Our target is an ArnR1-like winged helix-turn-helix domain-containing protein from Candidatus Nitrosocosmicus oleophilus: MLLSLKEDLIVKILEISKEGIAKSKIFESLTYLSKSQINRTLAYIVDNRMLQFTEINLQYVTTDKGLSYLEDRYNQKL

We start with this antibody Fv: VH: QVQLQQSGTELVMPGASVKMSCKASGYTFTSYSMHWVKQRPGQGLEWIGSIFPYNGKTSHNEKFKGKATLTVDESSSTAYMQLSSLTSEDSAVYFCSRLYEGLKYLEYWGQGTSVTVSS VL: DIVLTQSPAILSVSPGERVSFSCRASQNIGDYLHWYQQRTNESPRLIIKYIDMLQSGIPSRFSGSGSGTDFTLSINSVESEDIADYYCQQTESLPWTFGGGTKLELK

A model of the two together, with the target as the first chain:
């Protein structure tokens, strides 16, 4: 099932975006994945309101909903 | 919710100019570029350009440089497009639109402004 | 400019039939291909993003496929509410361009 791989990618993107991150730096952090996979995962995360983007600084930042998702995942691992 | 409300139908004379508006609500207006799209009957859709309200910076499809002038009024959260030297080729519906959260597809659309240039 | 060629210009079908819309790009655009639906007197509406990602609120009878230069939008069982014009768009490079559209109509 692809769900666990997708969840790991979601978690990684939310983690690196906590302080704000440029889209290009997300790609640089995930060079082992195709551009298509990253774009599709970003679309999913934004659809679920876990990231927010502004053109002022051209960055994604993890929302409160995204931080809650991370907390839930951390609790499940422990 | 993001909403884009455009101004009403324009019936104008050849050679004149027209200025239409797009009032944004439901988001921080200065944080996202406003895009404009032209649709002529049977001709499909053409991207005109964009303006970033934060600093007024514009980008144009080369076909529309000199034809379309893009401006904003930050205090009213309103974007404007002015079309100059109107001809029958400018008769169309014009949409304002916004990208979705840094992804390069147009998620939010105004209802369109119809411009008819009388012969 | 990247040219998107949609074919056919008009599709005439009966309700319940499967239908496919073709979009061909003049050069490789990767996965930066999106599909819009436009009903009469309405604004365009995003239905598929990045080739095959169904937009929230769009019925599952819609699907997308393709890669590189050849892309397909499909409706597996056409309903009367699907009568509209359909446009593909590329966002790989500026200026962003649209296909000429395909009109879906009932027989």
């Amino acid at each position: 099932m692809l769900l666990s791989l997708k969840e790991d990618l979601i978690v990684k993107i939310l983690e690196i975006s906590k302080e704000g991150i440029a889209k290009s730096k997300i790609f640089e952090s995930l060079t082992y994945l195709s551009k298509s996979q990253i774009n599709r995962t970003l679309a999913y995360i934004v659809d679920n309101r876990m990231l927010q983007f502004t053109e002022i600084n051209l960055q994604y930042v993890t929302t409160d909903k995204g931080l809650s998702y991370l907390e839930d995942r951390y609790n499940q691992k422990l | 919710q993001v909403q884009l409300q455009q101004s009403g139908t324009e019936l104008v004379m050849p050679g004149a100019s027209v200025k239409m508006s797009c009032k944004a609500s439901g988001y921080t207006f200065t944080s996202y570029s406003m895009h404009w799209v032209k649709q002529r009957p049977g001709q499909g859709l053409e991207w005109i350009g964009s303006i970033f309200p934060y600093n007024g910076k514009t980008s144009h499809n080369e076909k529309f440089k000199g034809k379309a002038t893009l401006t904003v009024d930050e205090s009213s959260s309103t974007a404007y497009m002015q079309l100059s030297s109107l001809t029958s080729e400018d008769s169309a519906v014009y949409f304002c639109s916004r990208l979705y959260e840094g992804l390069k597809y147009l998620e939010y659309w105004g209802q369109g402004t119809s411009v008819t240039v009388s012969s | 400019d990247i040219v998107l060629t949609q074919s056919p210009a008009i599709l005439s079908v009966s309700p319940g039939e499967r239908v496919s819309f073709s979009c061909r790009a003049s050069q490789n655009i990767g996965d930066y291909l999106h599909w819009y639906q436009q009903r009469t007197n309405e604004s365009p509406r995003l239905i598929i993003k990045y080739i095959d990602m169904l937009q929230s609120g769009i019925p599952s009878r819609f699907s997308g496929s393709g890669s590189g230069t050849d892309f397909t939008l499909s409706i597996n069982s056409v309903e009367s509410e699907d009568i509209a014009d359909y446009y593909c768009q590329q966002t790989e490079s500026l200026p962003w361009t649209f296909g000429g559209g395909t009109k879906l109509e009932l027989k």

We have no binding measurements; every structure and outcome here is a computed prediction. Numbering runs sequentially along each chain.

The site has two main parts. The light chain lies along a helical stretch of the target, from Lys35 through Arg40 to Asp47. The heavy chain reaches that stretch with its third loop and also covers the neighbouring patch around target Phe53, Glu55 and Tyr60. We compare each candidate with the baseline, our best design so far.

## Candidate 1

Per the model, heavy-chain Tyr100→Gly probably lowers affinity sharply. The tyrosine rests against target Val46 and Asp47 and hydrogen-bonds to both. With glycine, no reliable binding arrangement emerges, perhaps because the loop loses bulk and gains flexibility.

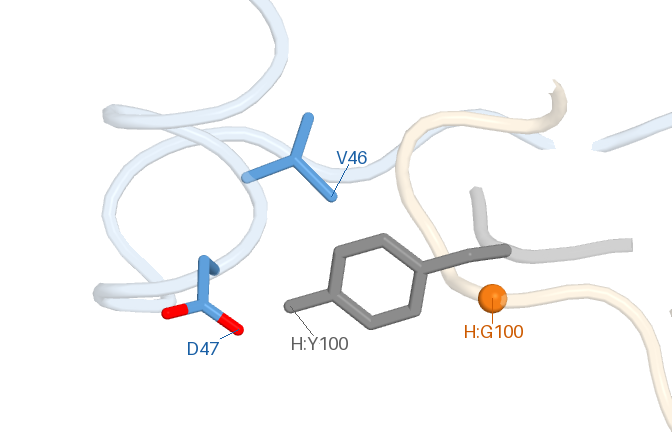
Heavy-chain Tyr100→Gly beside target Val46 and Asp47, with the old side chain gray, the new residue orange and the target blue. Each close-up shows one of several predicted models, with close polar atoms joined by dashes; the text goes by what most predictions agree on, which may be fewer bonds.

## Candidate 2

Introducing heavy-chain Lys104→Glu + light-chain Asp31→Phe is predicted to raise binding. The lysine has no lasting contact, and the glutamate only grazes target Asn39. Where the aspartate meets just target Ser36, phenylalanine spreads across Ser36, Gln37 and Arg40, bonding to Ser36 through its backbone.

That broader surface may outweigh the hydrogen bonds lost at heavy-chain Tyr100 and Glu101, though we cannot divide the credit. Both mutations enter the baseline.

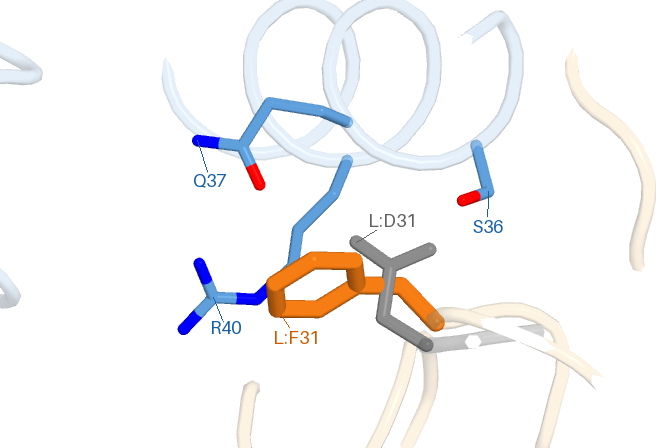
Light-chain Asp31→Phe with target Ser36, Gln37 and Arg40, the old binder overlaid on the new pose.

## Candidate 3

Predicted binding deteriorates badly after light-chain Met53→His. Methionine lies against target Arg40, Ala43 and Tyr44, whereas histidine yields no convincing complex. A rigid, polar ring may fit this surface less well than a flexible, greasy chain.

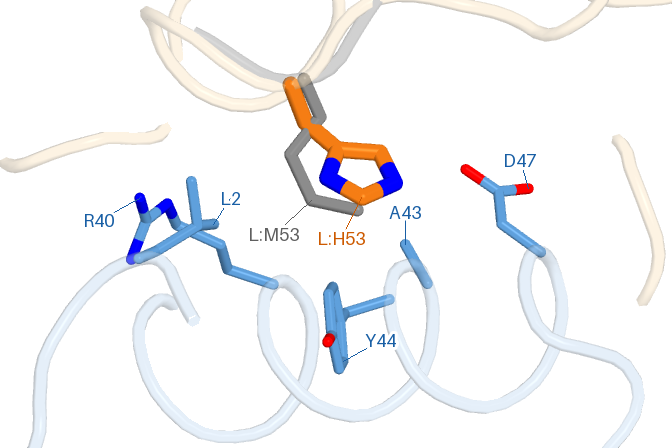
Light-chain Met53→His overlaid on the earlier pose, near target Arg40, Ala43 and Tyr44.

## Candidate 4

With heavy-chain Leu99→Glu + Leu103→Ile, binding is expected to be better. Position 99 makes no persistent contact either way. Isoleucine keeps leucine's contacts with target Leu42 and Ala43 and adds Tyr60, while heavy-chain Ser31 and Tyr54 gain packing. Its different branching may suit this hydrophobic patch, but neither mutation is tested alone. We carry both forward.

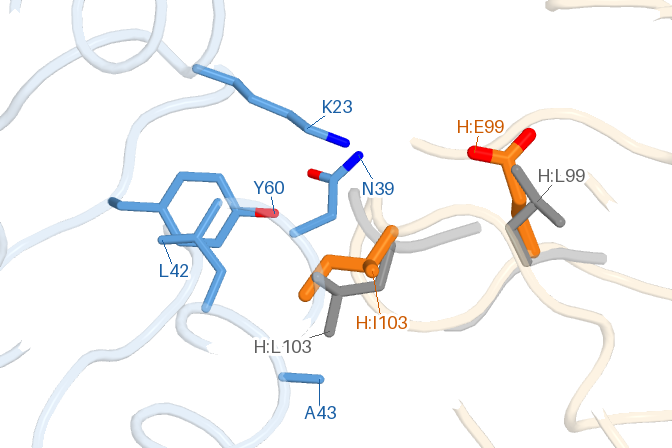
Heavy-chain Leu99→Glu + Leu103→Ile, with target Leu42, Ala43 and Tyr60.

## Candidate 5

The model suggests that heavy-chain Ser31→Tyr lowers affinity. Serine hydrogen-bonds to the backbone of target Glu55; tyrosine leans on Ile56 instead. Heavy-chain Thr28 and Tyr32 also lose bonds to Glu55, so the larger ring seems to disturb a whole polar network.

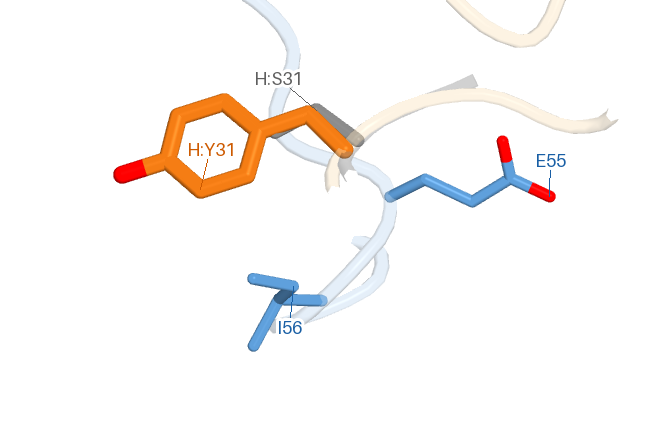
Heavy-chain Ser31→Tyr with target Glu55 and Ile56, the old binder overlaid on the new pose.

## Candidate 6

Introducing heavy-chain Ile103→Tyr + light-chain Asp52→Met is predicted to weaken binding greatly. In the baseline, isoleucine occupies the hydrophobic patch and aspartate forms a salt bridge with target Arg40. The variant cannot be placed with confidence. Crowding, the missing charge or both could be responsible.

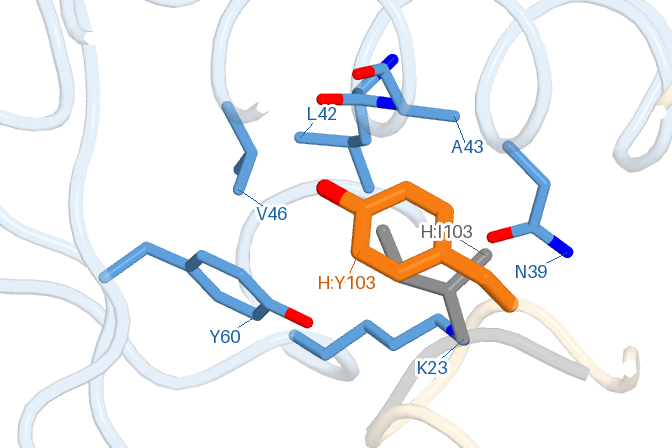
Heavy-chain Ile103→Tyr overlaid on the earlier pose, near target Leu42, Ala43 and Tyr60.

## Candidate 7

Computed binding falls steeply after light-chain Tyr50→Asp + Asp52→Ser. Tyrosine covers target Asn39, Arg40 and Ala43, while its replacement holds only Arg40. At light-chain position 52, the salt bridge becomes a hydrogen bond. New heavy-chain contacts apparently cannot make up for the reduced coverage and lost charge pair.

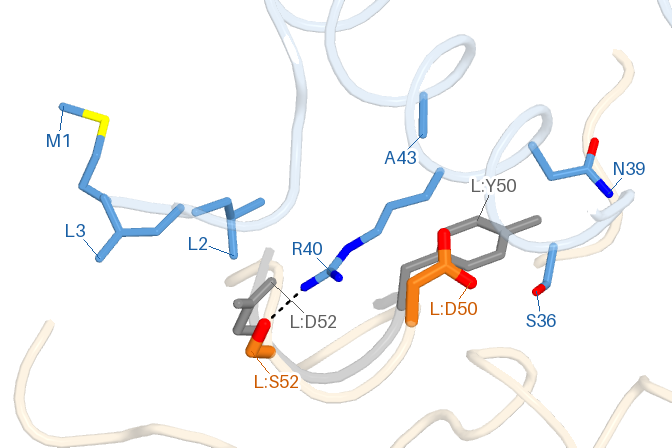
Light-chain Tyr50→Asp + Asp52→Ser, with target Asn39, Arg40 and Ala43.

## Candidate 8

With light-chain Gly30→Pro + Tyr32→Phe, binding is expected to be much poorer. Proline, like glycine, merely brushes target Ser36. Phenylalanine touches target Asn39 but lacks tyrosine's hydrogen bonds to Ser36 and Asn39, and light-chain Phe31 loses its backbone bond too. Proline may strain the loop, or a ring without polar partners may be costly here.

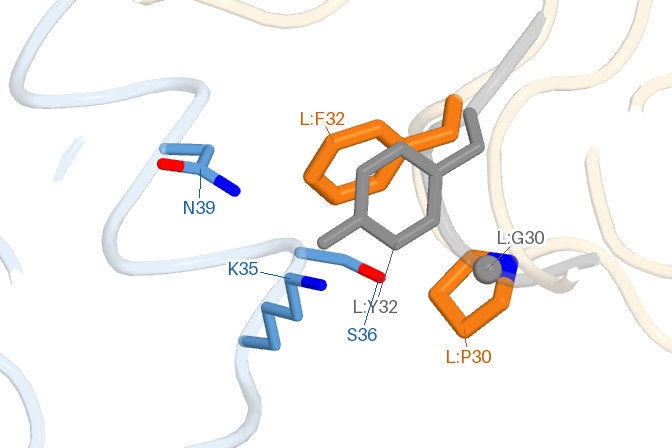
Light-chain Gly30→Pro + Tyr32→Phe, with target Lys35, Ser36 and Asn39.

## Candidate 9

Per the model, light-chain Tyr32→Gly probably boosts affinity a great deal. Glycine gives up those same hydrogen bonds and hardly reaches target Ser36. The gains come elsewhere: heavy-chain Glu104 now forms a salt bridge with target Lys35, and heavy-chain Ile103 meets target Asn39.

Removing the ring plausibly lets the heavy-chain loop settle against the helix. This becomes our baseline.

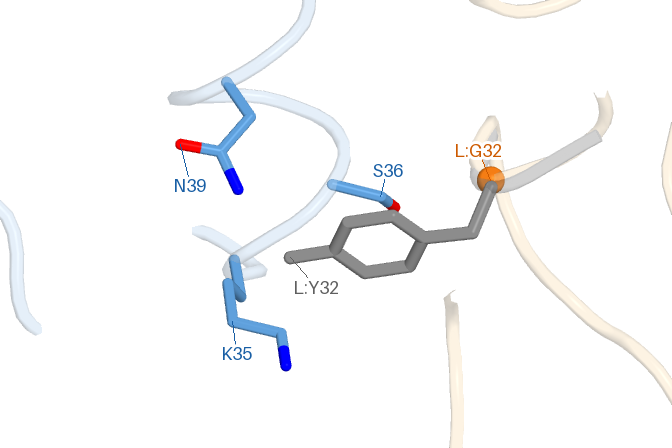
Light-chain Tyr32→Gly, with target Lys35, Ser36 and Asn39.

## Candidate 10

Introducing heavy-chain Ser31→Thr + Ile103→Phe is predicted to lower binding. Threonine touches target Phe53, Glu55 and Leu58 but loses serine's hydrogen bond. Phenylalanine trades target Asn39 for Val46, which heavy-chain Tyr100 relinquishes. Either larger side chain may be upsetting a close fit.

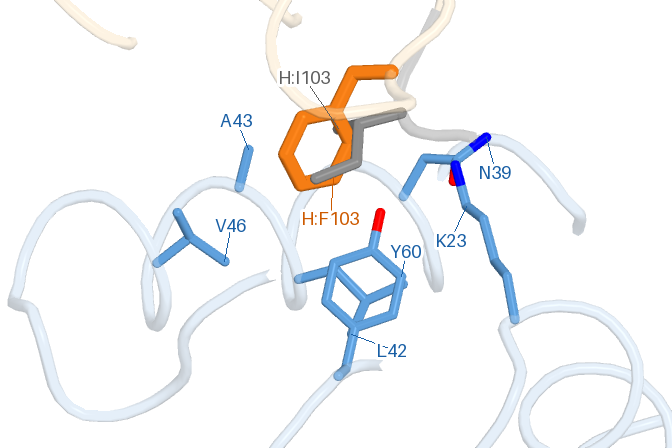
Heavy-chain Ile103→Phe, with target Asn39, Leu42, Ala43, Val46 and Tyr60.

## Candidate 11

Modelled binding deteriorates after heavy-chain Ser31→Tyr + Tyr54→Glu. The new tyrosine rests on target Glu55 and Leu58, again without serine's hydrogen bond. Glutamate loses the old ring's contact with Leu58. Since the first mutation is unfavorable alone, the cost of the second is unclear.

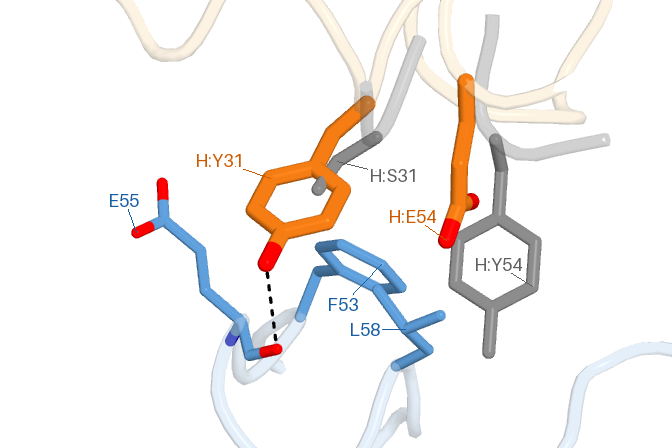
Heavy-chain Ser31→Tyr + Tyr54→Glu, with target Phe53, Glu55 and Leu58.

## Candidate 12

With light-chain Glu92→Ser, binding is expected to be comparable. A hydrogen bond to target Ser36 gives way to glancing contacts with Lys35 and Ser36. That bond may be worth little, as is common when water competes. The baseline stays.

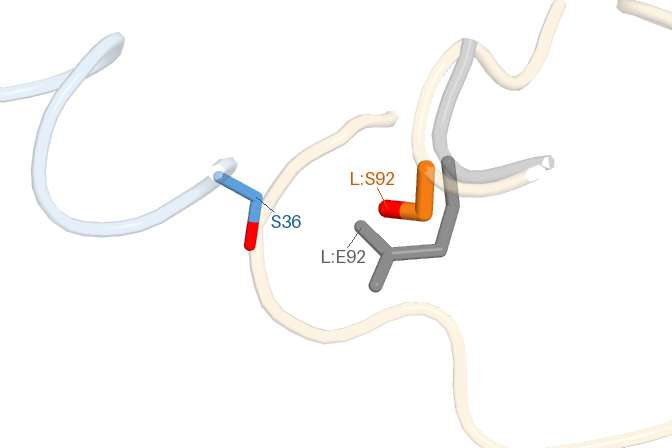
Light-chain Glu92→Ser beside target Ser36.

## Candidate 13

The model suggests that heavy-chain Tyr32→His leaves affinity about the same. Both rings lie against target Phe53 and Glu55 and hydrogen-bond to Glu55, so either polar aromatic seems able to do the job. We keep tyrosine.

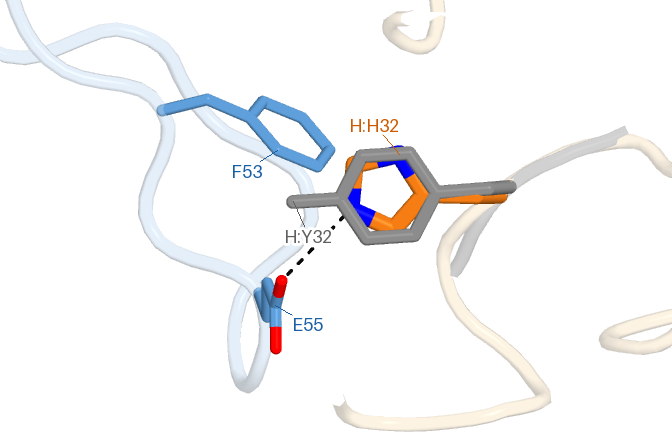
Heavy-chain Tyr32→His, with target Phe53 and Glu55.

## Candidate 14

Introducing heavy-chain Tyr100→Met + light-chain Phe31→Ser is predicted to leave binding intact. Methionine retains target Phe53 but lets go of Val46. Serine sheds the ring's broad packing, keeps the backbone bond to target Ser36 and adds a second bond there, which may compensate. Neither mutation is carried forward.

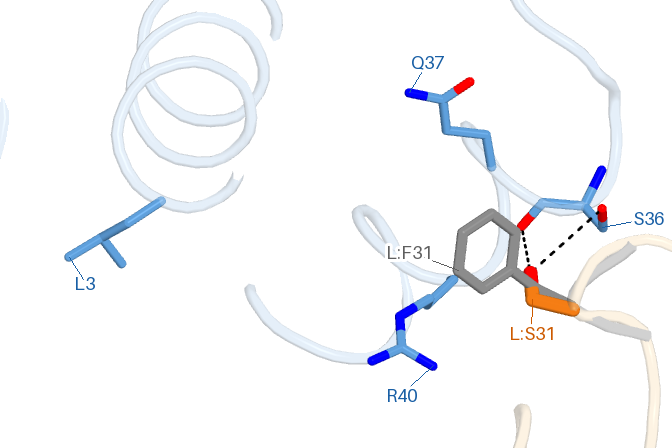
Light-chain Phe31→Ser, with target Leu3, Ser36, Gln37 and Arg40.

## Candidate 15

Predicted binding drops sharply after light-chain Gly32→Arg + Lys49→Glu. No dependable complex emerges, so we reason from the baseline. Arginine adds bulk near target Ser36, while glutamate replaces the salt bridge to target Asp47 with a like charge. Either could do the damage.

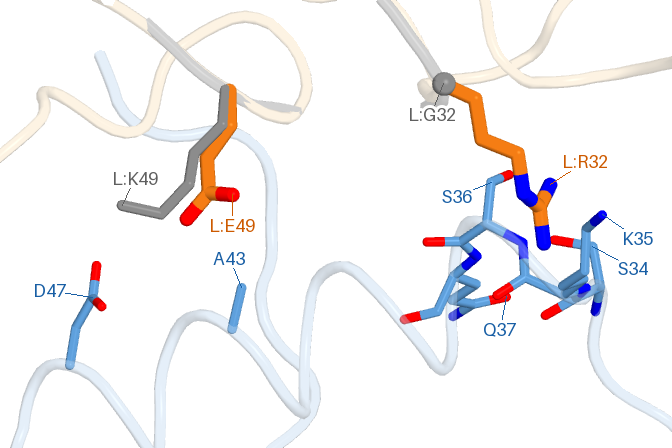
Light-chain Gly32→Arg + Lys49→Glu overlaid on the earlier pose, near target Lys35, Ser36 and Asp47.

## Candidate 16

With heavy-chain Glu101→Asp + light-chain Gly30→Ile, binding is expected to be similar. The shorter acid preserves packing against target Phe53 and a backbone bond to Tyr60. Isoleucine, like glycine, only skims the target near Ser36. Little changes, and the baseline stands.

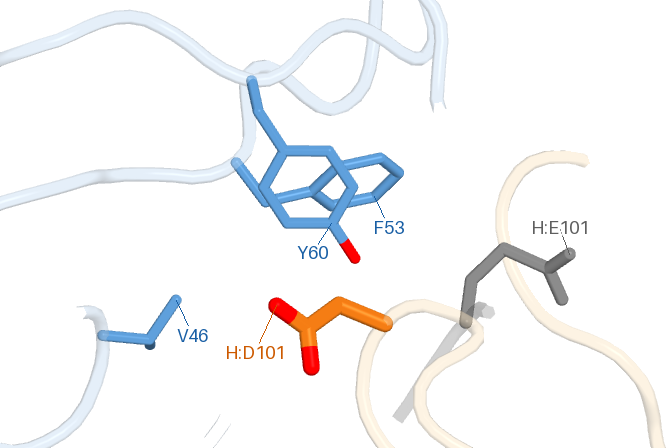
Heavy-chain Glu101→Asp, with target Val46, Phe53 and Tyr60.

## Candidate 17

Per the model, heavy-chain Tyr27→Asn probably has little effect on affinity. Both residues scarcely reach target Glu55, and packing gains and losses elsewhere appear to balance. We keep the baseline.

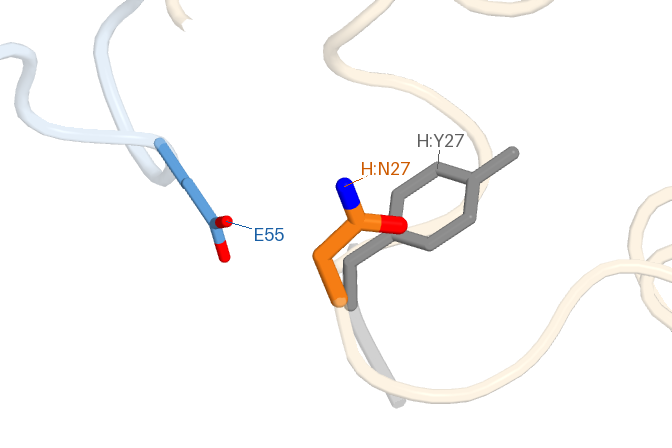
Heavy-chain Tyr27→Asn beside target Glu55.

## What the predictions favor

Our best design is candidate 9, predicted to bind far better than the start. It carries heavy-chain Leu99→Glu + Leu103→Ile + Lys104→Glu and light-chain Asp31→Phe + Tyr32→Gly.

Here is its sequence: VH: QVQLQQSGTELVMPGASVKMSCKASGYTFTSYSMHWVKQRPGQGLEWIGSIFPYNGKTSHNEKFKGKATLTVDESSSTAYMQLSSLTSEDSAVYFCSREYEGIEYLEYWGQGTSVTVSS VL: DIVLTQSPAILSVSPGERVSFSCRASQNIGFGLHWYQQRTNESPRLIIKYIDMLQSGIPSRFSGSGSGTDFTLSINSVESEDIADYYCQQTESLPWTFGGGTKLELK

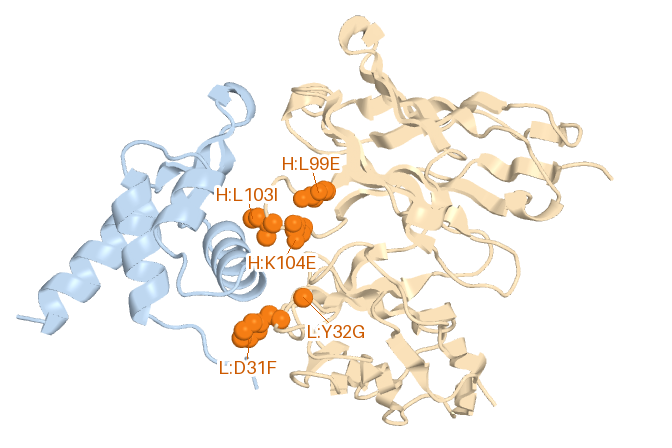
The final complex, with the target pale blue, the binder pale orange and the changed side chains as orange spheres.

Along the helix, the predictions favor complementary charges around hydrophobic packing. Heavy-chain Glu104 pairs with target Lys35, light-chain Asp52 with target Arg40, and light-chain Lys49 with target Asp47. Between them sit a branched aliphatic at heavy-chain 103, an aromatic at light-chain 50 and a flexible methionine at light-chain 53. Of these, only the methionine is tested alone. The clearest single gain comes from glycine at light-chain 32, which seems to make room for its neighbours.

On the adjacent patch, they favor a small serine at heavy-chain 31 and a polar ring at heavy-chain 32, both bonding to target Glu55, plus a substantial side chain at heavy-chain 100. Heavy-chain 27 and light-chain 92 appear more forgiving.

The predictions argue against enlarging heavy-chain 31, stripping heavy-chain 100 to glycine or putting histidine at light-chain 53. With less certainty, because the mutations come in pairs, they also discourage aromatics at heavy-chain 103, bulk at light-chain 32 and breaking the light chain's salt bridges.